Q: How can a small binder cover the greasy side chains on the helices and loops of TnpV, a Pseudomonadaceae protein, while accommodating the charged and polar groups among them? We begin with a 71-residue minibinder.

Target: MSLNSEMHEVYLSMPMEAGLMPELKGLPFWARMTHEIMMAEDPAKITVLAKAGKLERFLKQKQEALSVQARKMEREWRKLNPLEADADYLRRSIWMNHGKQAVREQLISELAKSFKTPTEH

Starting binder: DDDDDEEERFLIDLFWDLTLVLMKLVRLEKRERRAGRLSRRDSRFIKAIKRELVATLRIIARLIKEIEARR

Predicted complex (target, then binder):
Amino acid sequence: MSLNSEMHEVYLSMPMEAGLMPELKGLPFWARMTHEIMMAEDPAKITVLAKAGKLERFLKQKQEALSVQARKMEREWRKLNPLEADADYLRRSIWMNHGKQAVREQLISELAKSFKTPTEH
Amino acid sequence: DDDDDEEERFLIDLFWDLTLVLMKLVRLEKRERRAGRLSRRDSRFIKAIKRELVATLRIIARLIKEIEARR
Repeated sequence: MSLNSEMHEVYLSMPMEAGLMPELKGLPFWARMTHEIMMAEDPAKITVLAKAGKLERFLKQKQEALSVQARKMEREWRKLNPLEADADYLRRSIWMNHGKQAVREQLISELAKSFKTPTEH
Repeated sequence: DDDDDEEERFLIDLFWDLTLVLMKLVRLEKRERRAGRLSRRDSRFIKAIKRELVATLRIIARLIKEIEARR
């Protein structure tokens, strides 16, 4: 917990002051999440992409791909977890948010695995 | 000019190299603490090194900003 928070605070404040990194508040959700996961799992890749001037494009490409996949997974989740026909607006809202959160948790887990080194057992 | 561009490139590369060192140091510290191999003296030493790295990164970032402002 504090490892990611500590590194996140140092890392993002320094690049943002120099204009080397996009602001976190300006990144859409999946771009920001990919960036955070890379800091935790493969920080060397961040520095390689940043030195090449390709980090922002990489994160934007991930945003697009993950947004599409998340919407697909949400549709599948709703098929597997159907809402009652007589649900009111509040129950429908809770159901929709539950599906979104479940998909986010699953996709974040898959994304983190994609950055781990192959020698992890 | 060309000298400013070369200096900026060097400083950006240095900034990212030192940032990676800092990230690796934080990971090493966490690993050693979890294993119970991190003494109070070691923890203070690592904290001091992290402070020096952060201060150096701030100086580099300021130099980069100054170069960009000259353009």

A: It needs to match both shape and chemistry. Every structure and binding outcome here comes from computation, with nothing measured in the lab. Each design is compared with the reference, the best binder so far, and all substitutions are in the binder.

Q: Binder W16 rests against target Y11, M21, T47, A50 and K51. What does W to F at position 16 do to binding?

A: It erodes predicted binding, and the design finds no reliable placement. The smaller ring probably cannot span the same surface.

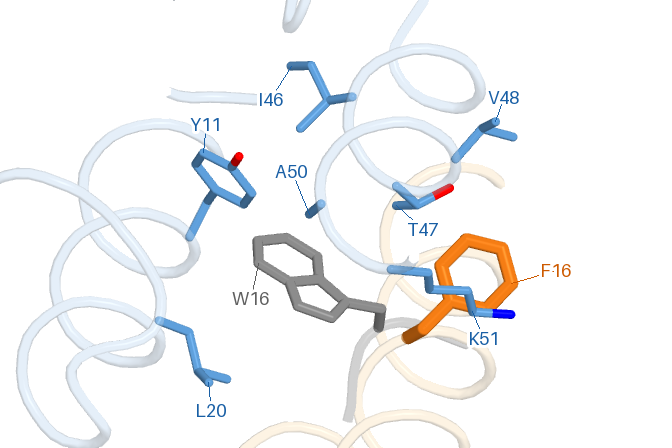
W to F at position 16, overlaid on the earlier pose near target Y11, T47 and K51, with the old side chain gray, the new orange and target residues blue. Each close-up shows one of several predicted models, with close polar atoms joined by dashes; the description keeps to bonds found in a majority of the models.

Q: Binder I12 has no consistent target contact. Is I to V at position 12 neutral?

A: Yes, about neutral in the prediction, so the reference stays. The pose moves, but valine also lacks a lasting contact, suggesting the lost carbon contributes little here.

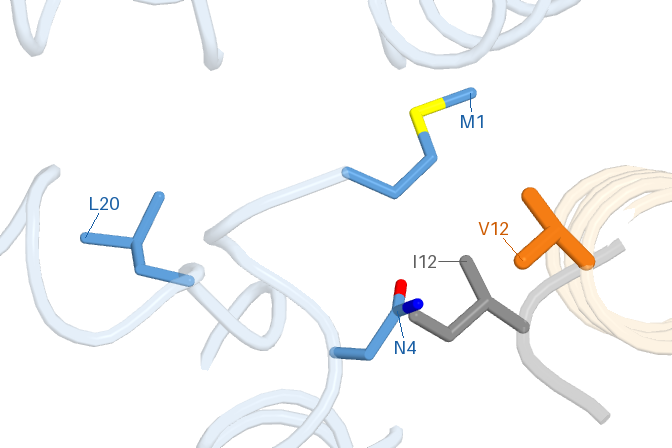
I to V at position 12, with target M1, N4 and L20.

Q: Binder F15 leans on target L20. With F to K at position 15, does the design bind more tightly than the reference?

A: No, less tightly by prediction, and its placement is uncertain. A charged amine is probably a poor partner for that greasy loop residue.

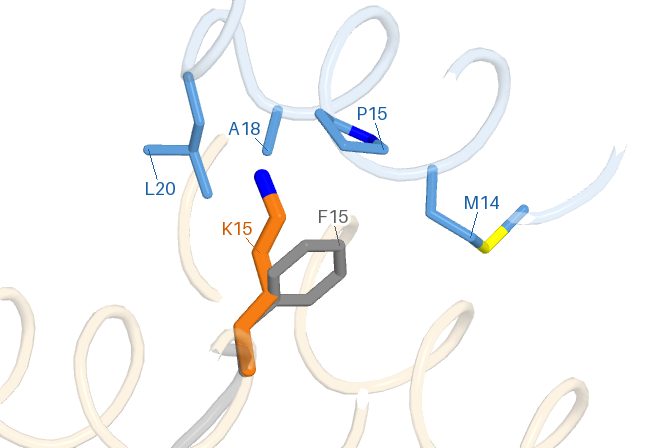
F to K at position 15, overlaid on the earlier pose near target M14, P15, A18 and L20.

Q: Binder L57, on the second helix, just grazes target M14. Does L to H at position 57 weaken or strengthen binding?

A: It weakens predicted binding, leaving no dependable pose. So faint a contact hardly explains that; the polar ring might disturb packing between the binder's own helices.

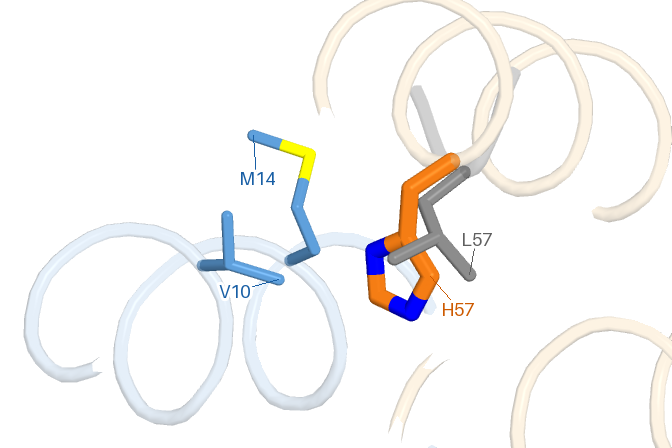
L to H at position 57, with target V10 and M14.

Q: Binder M23 nestles against target M7, Y11 and P43, while binder E68 makes no stable contact. Would M to K at position 23 with E to R at position 68 improve on the reference?

A: No, it is a predicted setback, with no trustworthy pose. Burying lysine among nonpolar groups could be costly, but neither substitution is tested alone.

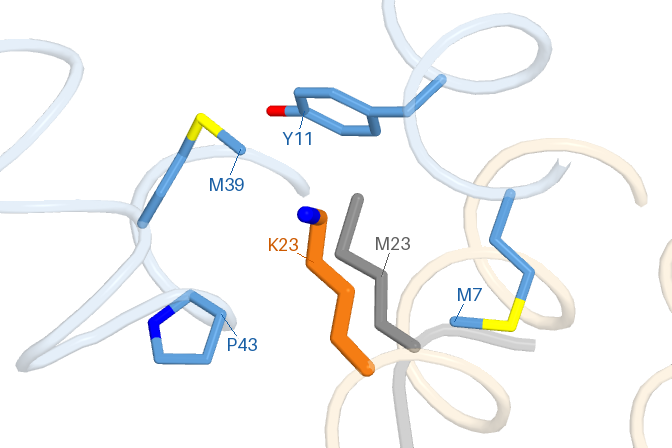
M to K at position 23, with target M7, Y11, M39 and P43.

Q: Back to binder F15, beside target L20. How does F to S at position 15 change binding?

A: Predicted binding falls, and the binder has no clear placement. Serine is uncharged but small and polar, so losing the nonpolar ring may be trouble enough.

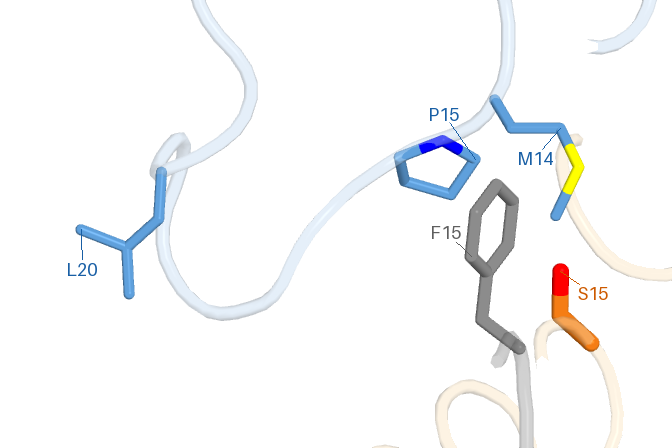
F to S at position 15, with target M14, P15 and L20.

Q: Binder V26 touches target M7. Is V to T at position 26 a neutral substitution?

A: Yes, predicted binding is about level, and the reference is kept. The pose shifts and threonine holds no regular contact, so valine's contact seems to be worth little.

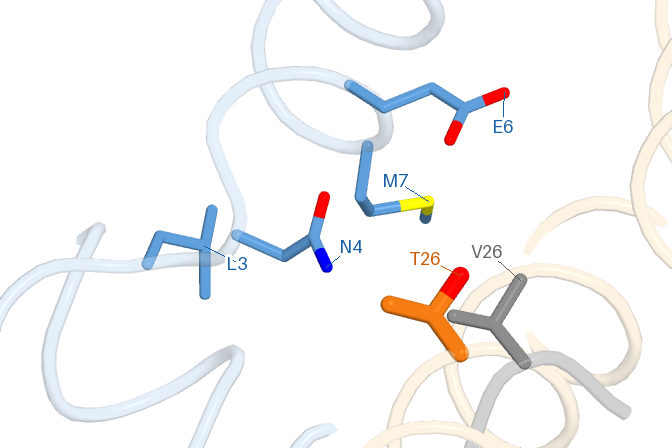
V to T at position 26, with target L3, N4, E6 and M7.

Q: Binder L20 lies against target P43 and A44. Does L to Q at position 20 give a tighter binder?

A: No, a looser one is predicted, without a convincing pose. Glutamine's amide would probably give up water here and find few hydrogen-bond partners in return.

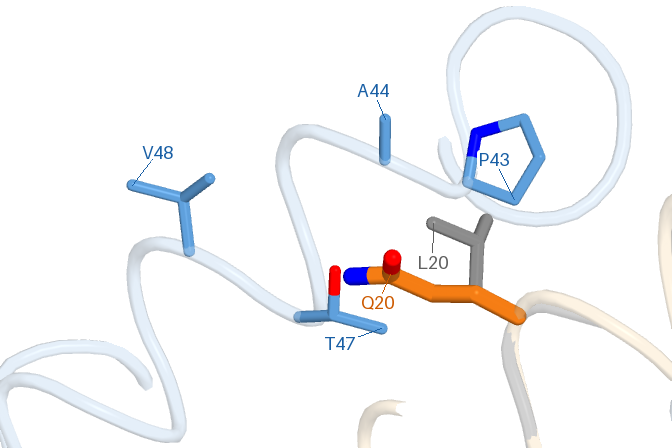
L to Q at position 20, overlaid on the earlier pose near target P43, A44, T47 and V48.

Q: Does F to I at position 15, again replacing the ring that meets target L20, strengthen or weaken binding?

A: It weakens it in the prediction, and the pose is unresolved. Isoleucine is greasy yet fares worse, as lysine and serine do, which suggests the ring's size or flatness matters.

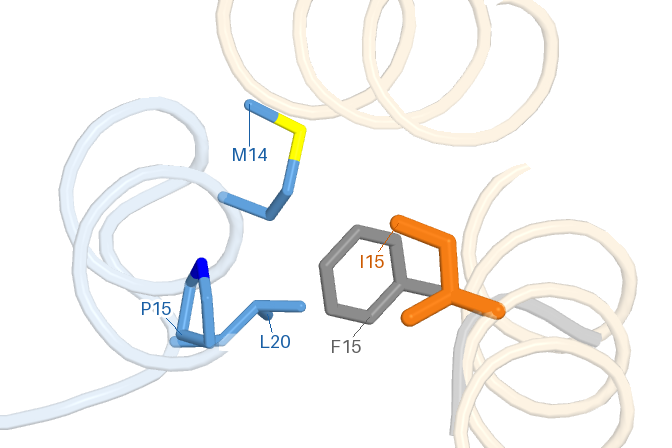
F to I at position 15, overlaid on the earlier pose near target M14, P15 and L20.

Q: Binder V26 contacts target M7, and binder K50 only brushes target E6. Would V to W at position 26 with K to F at position 50 be an improvement?

A: Yes, a large predicted improvement, and this design becomes the reference. In a shifted pose, W26 hydrogen-bonds to target N4, including its backbone, and presses against target N4, M7 and M39. F50 covers target L3, E6, M7 and V10. Binder F15, L25 and R27 also gain contacts with target A18, M7 and A40, respectively. The rings plausibly bury more surface around target M7, though the credit cannot be divided between them.

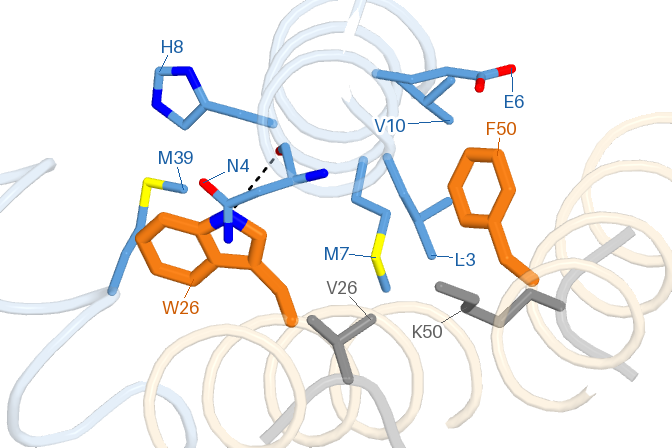
V to W at position 26 and K to F at position 50, with target L3, N4, M7, V10 and M39.

Q: Binder L20 now meets target P43, A44 and T47. What does L to V at position 20 do?

A: It sharply erodes predicted binding, and no credible pose remains. Valine is shorter and less suited to helices. Taken with glutamine, this suggests the position needs both reach and nonpolar character.

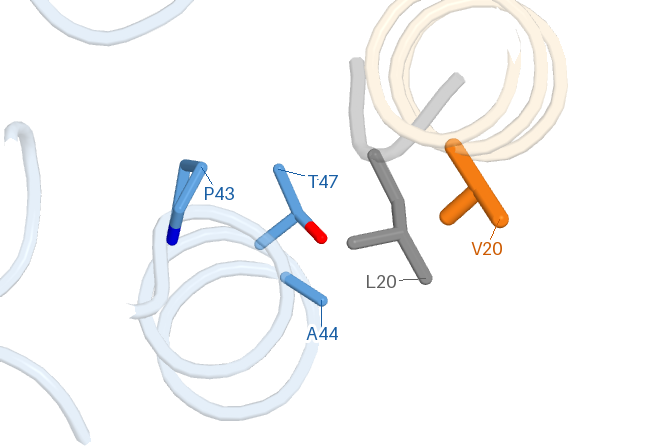
L to V at position 20, with target P43, A44 and T47.

Q: Binder E68 still has no persistent target contact. Is E to K at position 68 neutral?

A: No, it is predicted to be beneficial, and it joins the reference. K68 only skims target L20. Farther away, binder W26's backbone gains a hydrogen bond to target N4, and binder E29 settles against target N4 and M7. The charge reversal may help indirectly, since the local contact explains little.

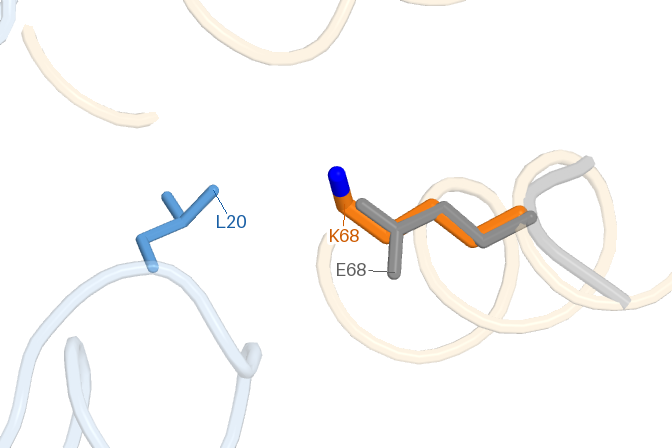
E to K at position 68, with target L20.

Q: Binder W26 hydrogen-bonds to target N4 and also touches target M7, H8 and M39; binder A61 meets target A18. With W to I at position 26 and A to L at position 61, is binding tighter?

A: No, it is predicted to be far looser. I26 touches target L3, N4 and M7 without the hydrogen bonds, and L61 meets target M14 instead of A18. Binder D13, F15 and T19 lose contacts too. Removing the indole is a plausible cause, but the bulkier residue at 61 may share the blame.

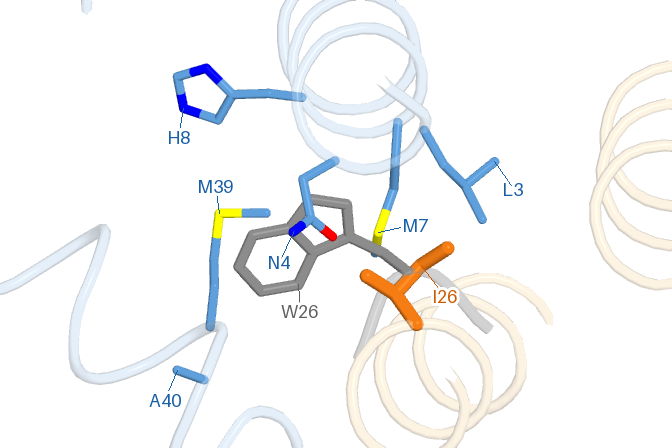
W to I at position 26, with target L3, N4, M7, H8 and M39.

Q: In this reference, binder W16 sits among target P15, M21, T47, A50 and K51. Does W to F at position 16 weaken or strengthen binding here?

A: It greatly weakens predicted binding. F16 keeps target M21, A50 and K51 and picks up target L20, but loses target P15 and T47. Binder F15, L25 and W26 also lose contacts, so tryptophan's breadth may help seat the whole helix.

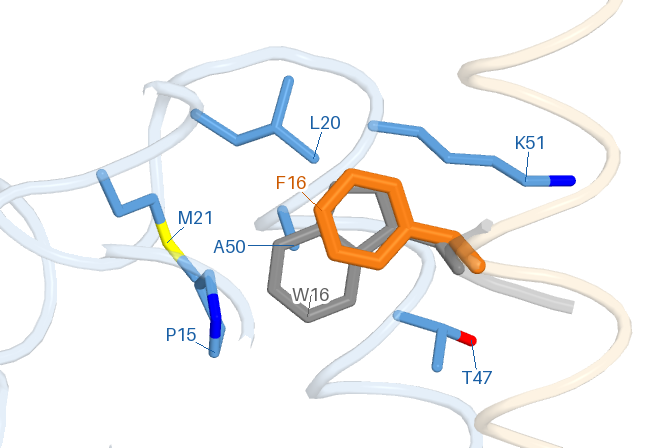
W to F at position 16, with target P15, L20, M21, T47, A50 and K51.

Q: Binder W16 has those same neighbors, and binder T19 touches target Y11. Would W to F at position 16 with T to L at position 19 beat the reference?

A: No, it is a major predicted setback. F16 makes the same contacts as before and L19 still meets target Y11, while binder D13, F15 and L22 lose contacts. Phenylalanine alone already costs heavily, so leucine offers no evident rescue, and its own effect is unclear.

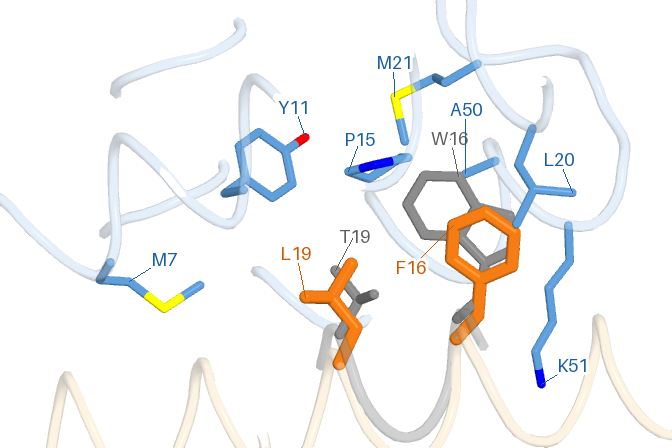
W to F at position 16 and T to L at position 19, with target Y11, L20, M21, A50 and K51.

Q: Binder L22 fits against target M7 and Y11. How does L to Y at position 22 affect binding?

A: Predicted binding drops steeply. The pose changes, Y22 makes only glancing contact with target P15 and M16, and binder I12, D13 and F15 lose contacts. Tyrosine may be too bulky for the space leucine fills.

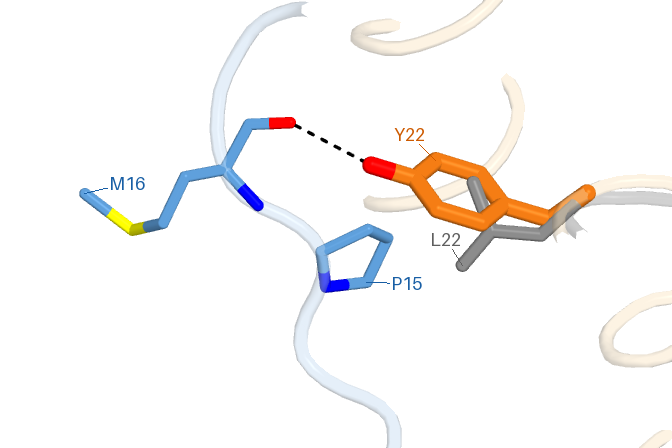
L to Y at position 22, with the old binder overlaid on the new pose near target P15 and M16.

Q: Which design is best overall?

A: The one carrying V to W at position 26, K to F at position 50 and E to K at position 68. It is predicted to bind far better than the starting binder, with a confidently modelled interface.

Final binder: DDDDDEEERFLIDLFWDLTLVLMKLWRLEKRERRAGRLSRRDSRFIKAIFRELVATLRIIARLIKEIKARR

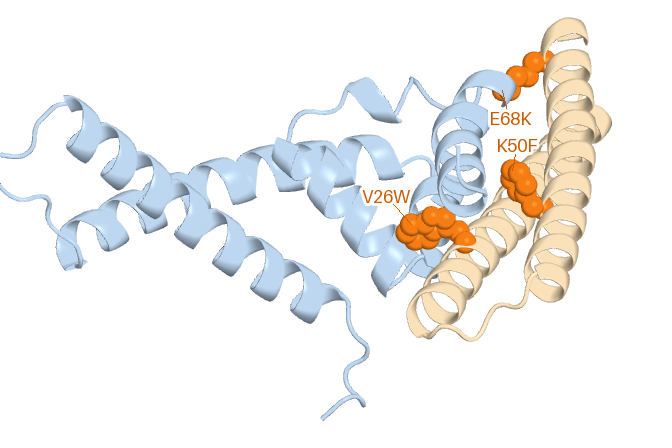
The final complex, with the target pale blue, the binder pale orange and side chains that differ from the start as orange spheres.

Q: What does this target want from a binder?

A: The predictions favor a broad nonpolar face with well-placed aromatic rings. On the binder, that means tryptophan at 16 beside target M21, T47 and A50, phenylalanine at 15 against target P15 and L20, and the pair W26 and F50 around target M7. Between them, binder L20 covers target P43 and A44, while binder L22 and M23 meet target Y11.

Polar contacts flank this face in the model: binder D17 forms a salt bridge with target K51, and binder W26 and E29 hydrogen-bond to target N4. Lysine is favored over glutamate at binder position 68, for unclear reasons.

The predictions argue against shrinking the binder's side chains at 15, 16 or 20, placing polar ones at 15, 20, 57 or probably 23, and putting tyrosine at 22. Greasiness alone appears insufficient; each side chain also has to fit its space.